Q: How does a binder cover a broad hydrophobic surface while also satisfying the backbone hydrogen bonds of an exposed strand? That is the problem at this site on an NAD(P)-dependent oxidoreductase from Nocardia crassostreae.

The target sequence is: MSKIGFVGLGIMGGPMAGHLVKAGHEVTGFDLNTPNLEKLKAAGGSTAGSAAEAVRDKDIVITMLPQDEHVEAVFADVLEHAAPGTLYIDFSTITPKTARWTATEGAKKNLRVLDAPVSGG

The starting minibinder is: DSEFMTFTIGGVTFFLKFEEDEEHNLLRVDISYKGDDDDEDAIKALAAALVLLMLIYVGMNSPSPSLSELRRRRRRLYRAFRRAFQ

A: The binder's third strand pairs with the target backbone at D115, P117, S119 and G121, and binder R28 forms a salt bridge with target D115. Its first helix covers nonpolar target residues, including M16, L20, F91 and L114. All structures and binding changes here are computed predictions, not measurements.

Q: What does Y to M at position 57 do?

A: Predicted affinity increases, and this mutant becomes the running best. On the binder's first helix, Y57 touches target L87 and L114, whereas methionine keeps only L114, and other helix contacts rearrange. A flexible chain may fit here more easily than a rigid ring.

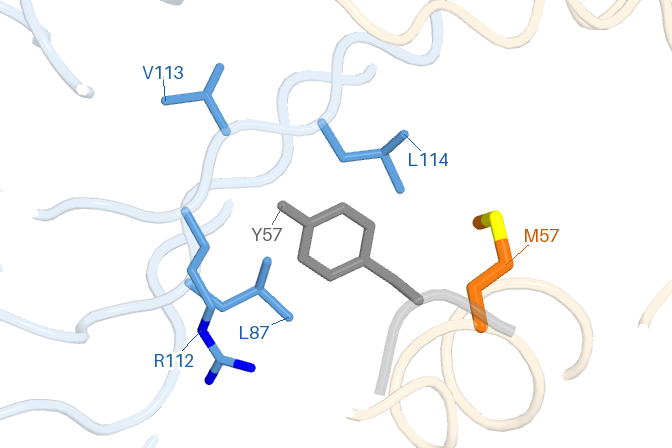
Y to M at position 57, with the old side chain gray, the new one orange, and target L87, R112, V113 and L114 blue. Only one of the repeated predictions is pictured each time, with dashes for its possible hydrogen bonds; the text counts only contacts that most of the models share.

Q: What about V to A at position 29 with A to Q at position 48?

A: The mutant is less likely to bind, by the model, so neither replacement stays. Strand position 29 keeps its backbone bond to target D115 and gains contact with A116, while helix position 48 still meets target H19. Binder L27 loses its own bond to D115, suggesting weaker strand pairing, but neither replacement can be singled out.

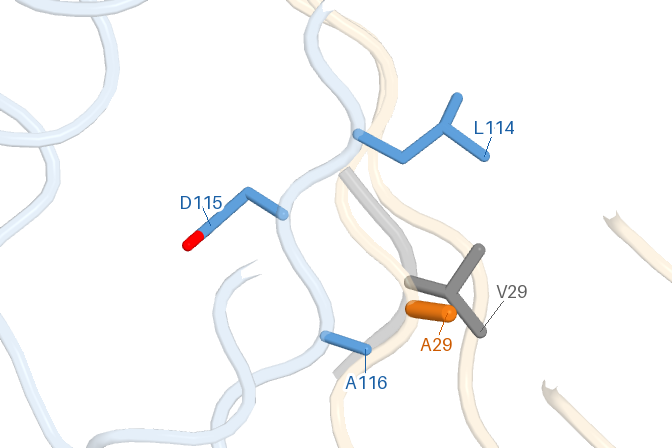
V to A at position 29, beside target L114, D115 and A116.

Q: And L to W at position 50?

A: Predicted affinity decreases, and leucine stays. From the first helix, L50 reaches target M12, M16 and V118, while tryptophan finds no lasting contact. Its large ring probably fits this nonpolar patch poorly.

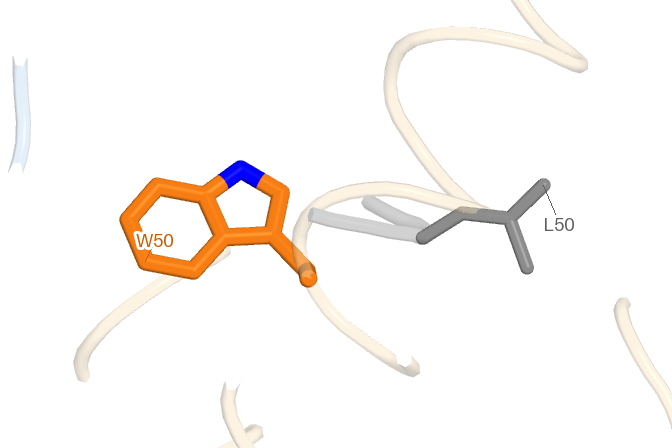
L to W at position 50, with the old binder overlaid on the new pose.

Q: How does P to K at position 63 fare?

A: By the model, it is more likely to bind, so K63 joins M57 in the running best. This binder loop proline only grazes target R112, and lysine has no stable partner. The contacts do not explain the gain.

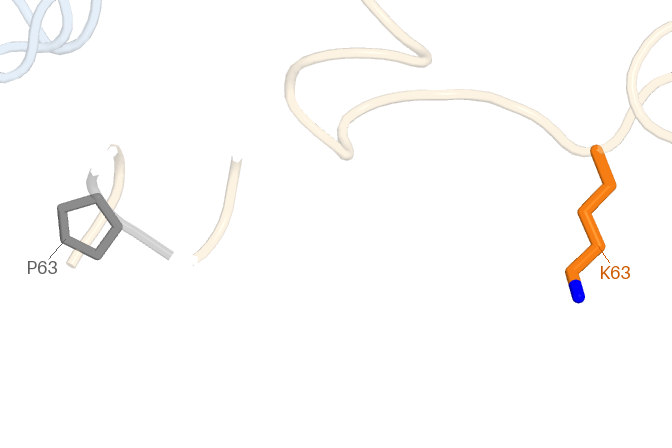
P to K at position 63, with the old binder overlaid on the new pose.

Q: What follows from V to A at position 29 plus M to F at position 57?

A: Predicted affinity decreases sharply, and both are dropped. Position 29 trades its backbone bond to target D115 for contact with A116, and position 57 loses its light touch on target L114. The binder also shifts, and either replacement could be responsible.

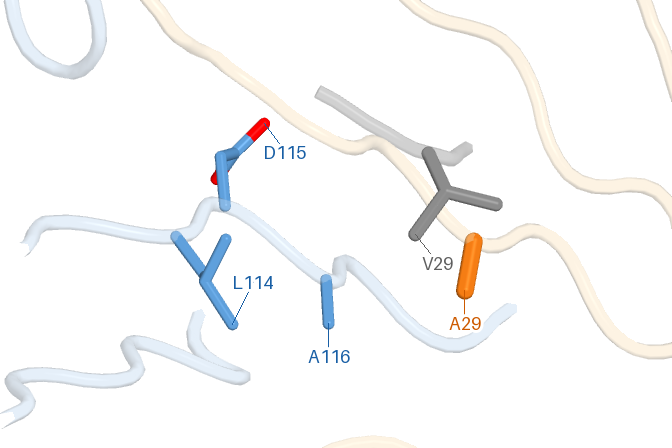
V to A at position 29, near target L114, D115 and A116.

Q: What about D to G at position 36?

A: Binding becomes less likely, by the model, so aspartate stays. Neither residue in this binder loop holds a target contact, leaving no direct explanation. Glycine may make the loop too flexible.

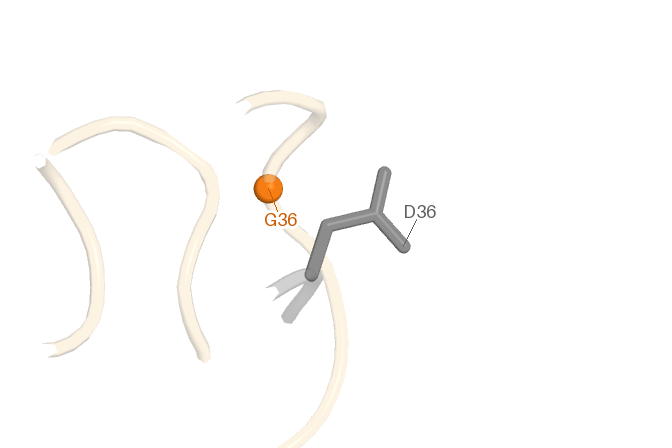
D to G at position 36, with the old binder superimposed on the new pose.

Q: And V to A at position 29 alone?

A: There is a large decrease in predicted affinity, so valine remains. Alanine keeps the backbone bond to target D115 and touches A116, but binder Y33 loses contact with target V118. Branched valine favors strand geometry more than alanine does, so it may steady the pairing strand.

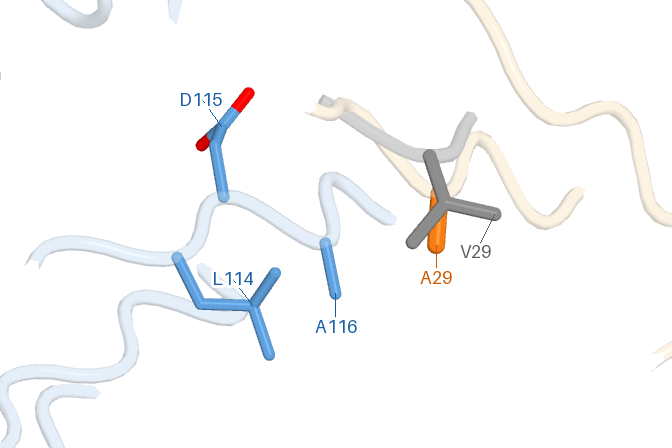
V to A at position 29, with target L114, D115 and A116.

Q: What happens with M to K at position 54?

A: This mutant is less likely to bind, by the model, and is set aside. On the binder helix, M54 lies against target L20, I89 and F91; lysine instead meets I60 and L87 in a shifted pose. Placing a charge among these nonpolar side chains is probably costly.

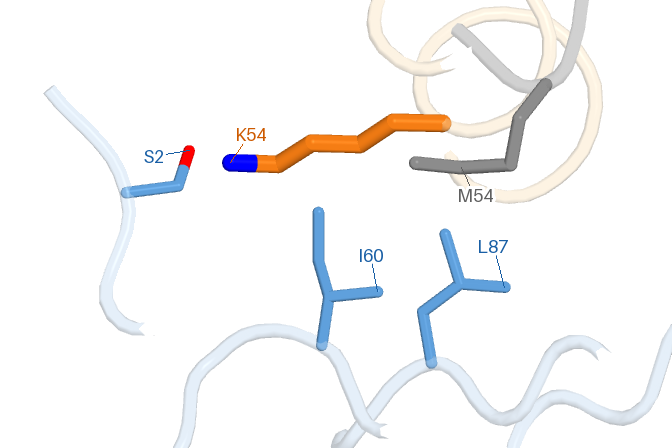
M to K at position 54 near target S2, I60 and L87, with the old binder overlaid on the new pose.

Q: How about L to A at position 50 with M to F at position 57?

A: Predicted affinity decreases, leaving the running best unchanged. Binder L50 touches target M16, F91 and V118, but alanine retains only F91, and binder F57 has no persistent partner. Thinner hydrophobic coverage is a plausible cause, though the pair does not separate the two effects.

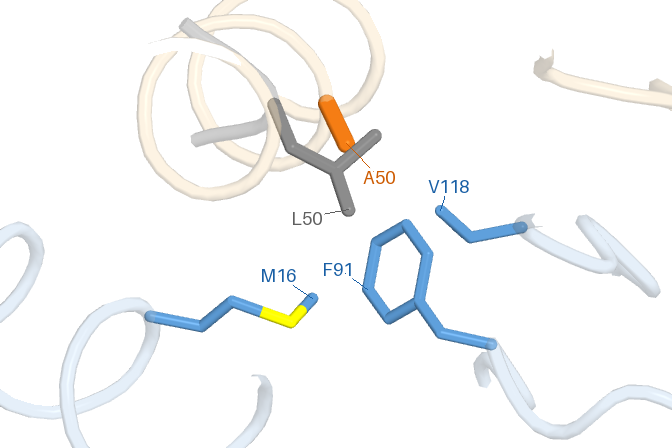
L to A at position 50, with target M16, F91 and V118.

Q: And V to A at position 29 with E to D at position 40?

A: The model makes this mutant far less likely to bind, and it is discarded. Binder A29 again bonds to target D115 and touches A116, while neither acid at helix position 40 engages the target steadily. The result resembles that of A29 alone, so it says little about position 40.

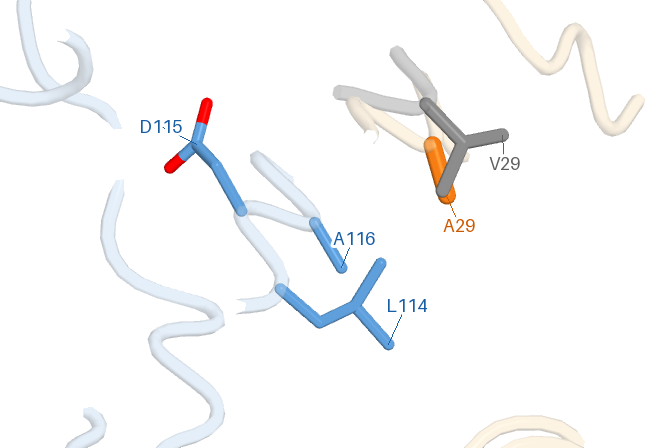
V to A at position 29, alongside target L114, D115 and A116.

Q: What does M to F at position 57 do by itself?

A: Predicted affinity decreases steeply, so methionine stays. Phenylalanine rests against target L114, which methionine only brushes, so the contacts do not explain the loss. Since tyrosine also trails methionine, aromatic rings seem ill suited here.

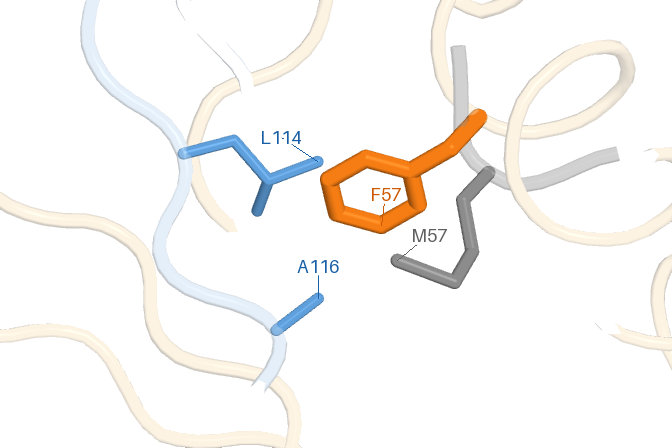
M to F at position 57, with target L114 and A116.

Q: And L to A at position 50 by itself?

A: It is less likely to bind, by the model, and is not kept. Position 50 loses its contacts with target M16, F91 and V118, and the binder moves. Alanine appears too short and tryptophan too bulky for the space leucine fills.

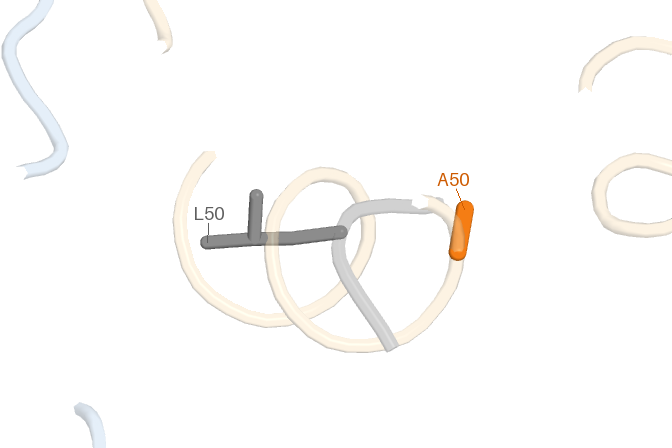
L to A at position 50, with the old binder superimposed on the new pose.

Q: What about I to M at position 43?

A: Predicted affinity decreases, and isoleucine remains. Both side chains reach target I11 from the binder helix, so the contacts offer no reason for the difference.

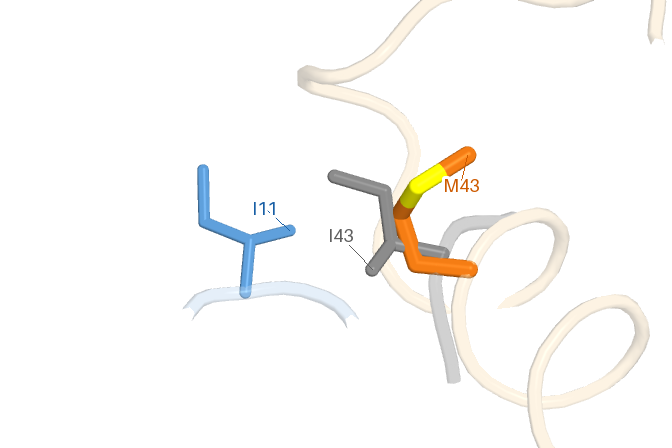
I to M at position 43, beside target I11.

Q: How does D to L at position 39 fare with M to F at position 57?

A: Binding is much less likely, by the model, and neither is retained. Binder loop residue 39 gains contact with target I11, while F57 meets target L87 and L114 and makes a backbone hydrogen bond to R112. However, the pose changes, and binder R28 loses its hydrogen bond to target I94 and its contacts with P96 and P117. The new contacts do not rescue a design carrying F57.

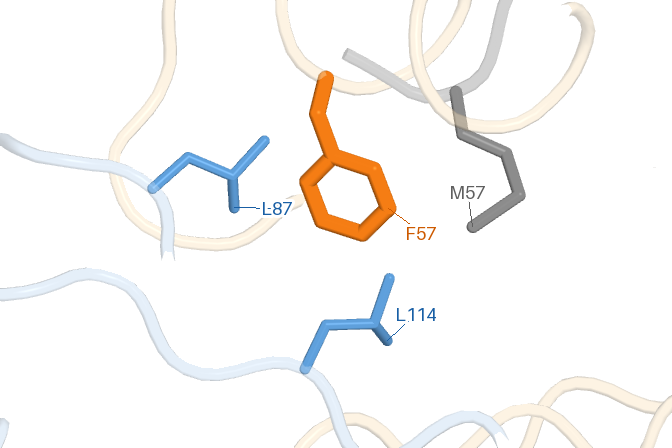
M to F at position 57 near target L87 and L114, with the old binder overlaid on the new pose.

Q: What about A to L at position 49 with V to M at position 51?

A: Predicted affinity increases, and both helix replacements enter the running best. Position 49 has no steady target partner before or after. Binder V51 touches target M16, H19 and L20, whereas methionine reaches L20 and A23. The binder resettles, bringing its D37 against target M12 and its K44 against target H19, though R28 loses some contacts. The helix may sit better, but neither replacement can take the credit alone.

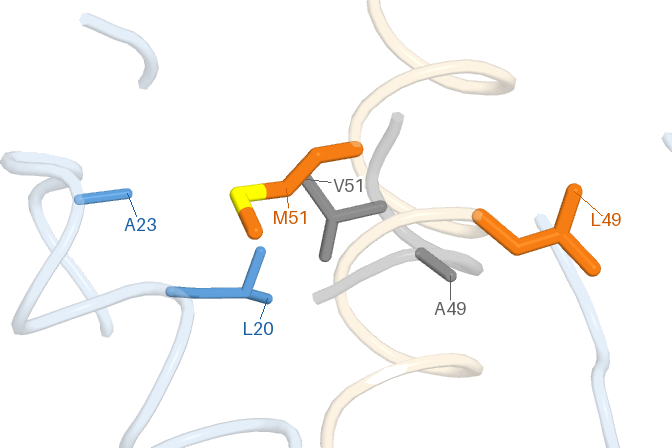
V to M at position 51 and A to L at position 49, with target L20 and A23 and the old binder overlaid on the new pose.

Q: And N to Y at position 25 with I to V at position 56?

A: This mutant is more likely to bind, by the model, and both are kept. On the binder's third strand, N25 only skims target A103 and A107, while tyrosine lies against A107. Helix position 56 has no lasting target contact either way. Binder H24 gains a backbone bond to target T104, and binder P65 meets target A107 and N110. Wider coverage may explain the gain, which belongs to the pair.

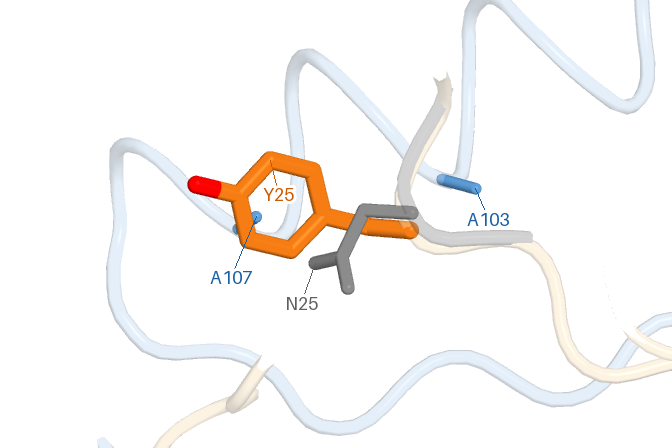
N to Y at position 25, with target A103 and A107.

Q: Which design is best overall?

A: It carries Y25, L49, M51, V56, M57 and K63. Its predicted affinity is far above that of the start, and its interface is modelled with confidence.

Its sequence is: DSEFMTFTIGGVTFFLKFEEDEEHYLLRVDISYKGDDDDEDAIKALAALLMLLMLVMVGMNSKSPSLSELRRRRRRLYRAFRRAFQ

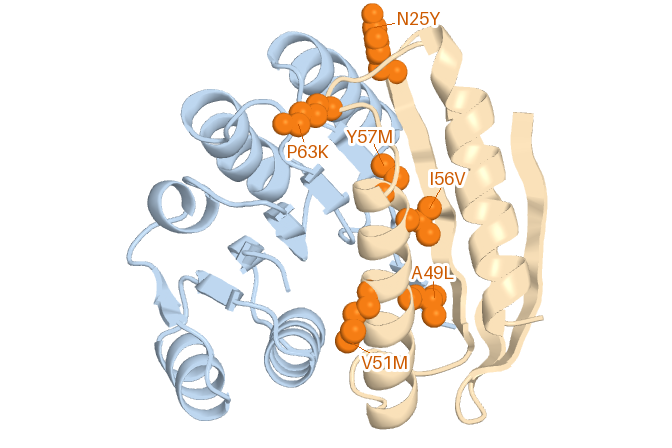
The final complex, with the target pale blue, the binder pale orange, and side chains that differ from the start as orange spheres.

Q: What does this target want from a binder?

A: The predictions favor backbone pairing from binder positions 27, 29, 31, 33 and 35 to the target stretch from D115 to G121, with strand-forming valine at 29. Binder R28 adds a salt bridge to target D115, though no mutant tests it.

Along the binder helix, they favor medium-sized nonpolar side chains: leucine at 50 against target M16 and F91, methionine at 54 against target L20 and I60, and methionine at 57 against target L87 and L114. They also prefer isoleucine to methionine at 43 and lysine to proline at 63. Binder L49 with M51, and Y25 with V56, are supported only as pairs.

The predictions disfavor alanine at 29, glycine at 36, alanine or tryptophan at 50, lysine at 54, and tyrosine or phenylalanine at 57, even where a ring makes more contact.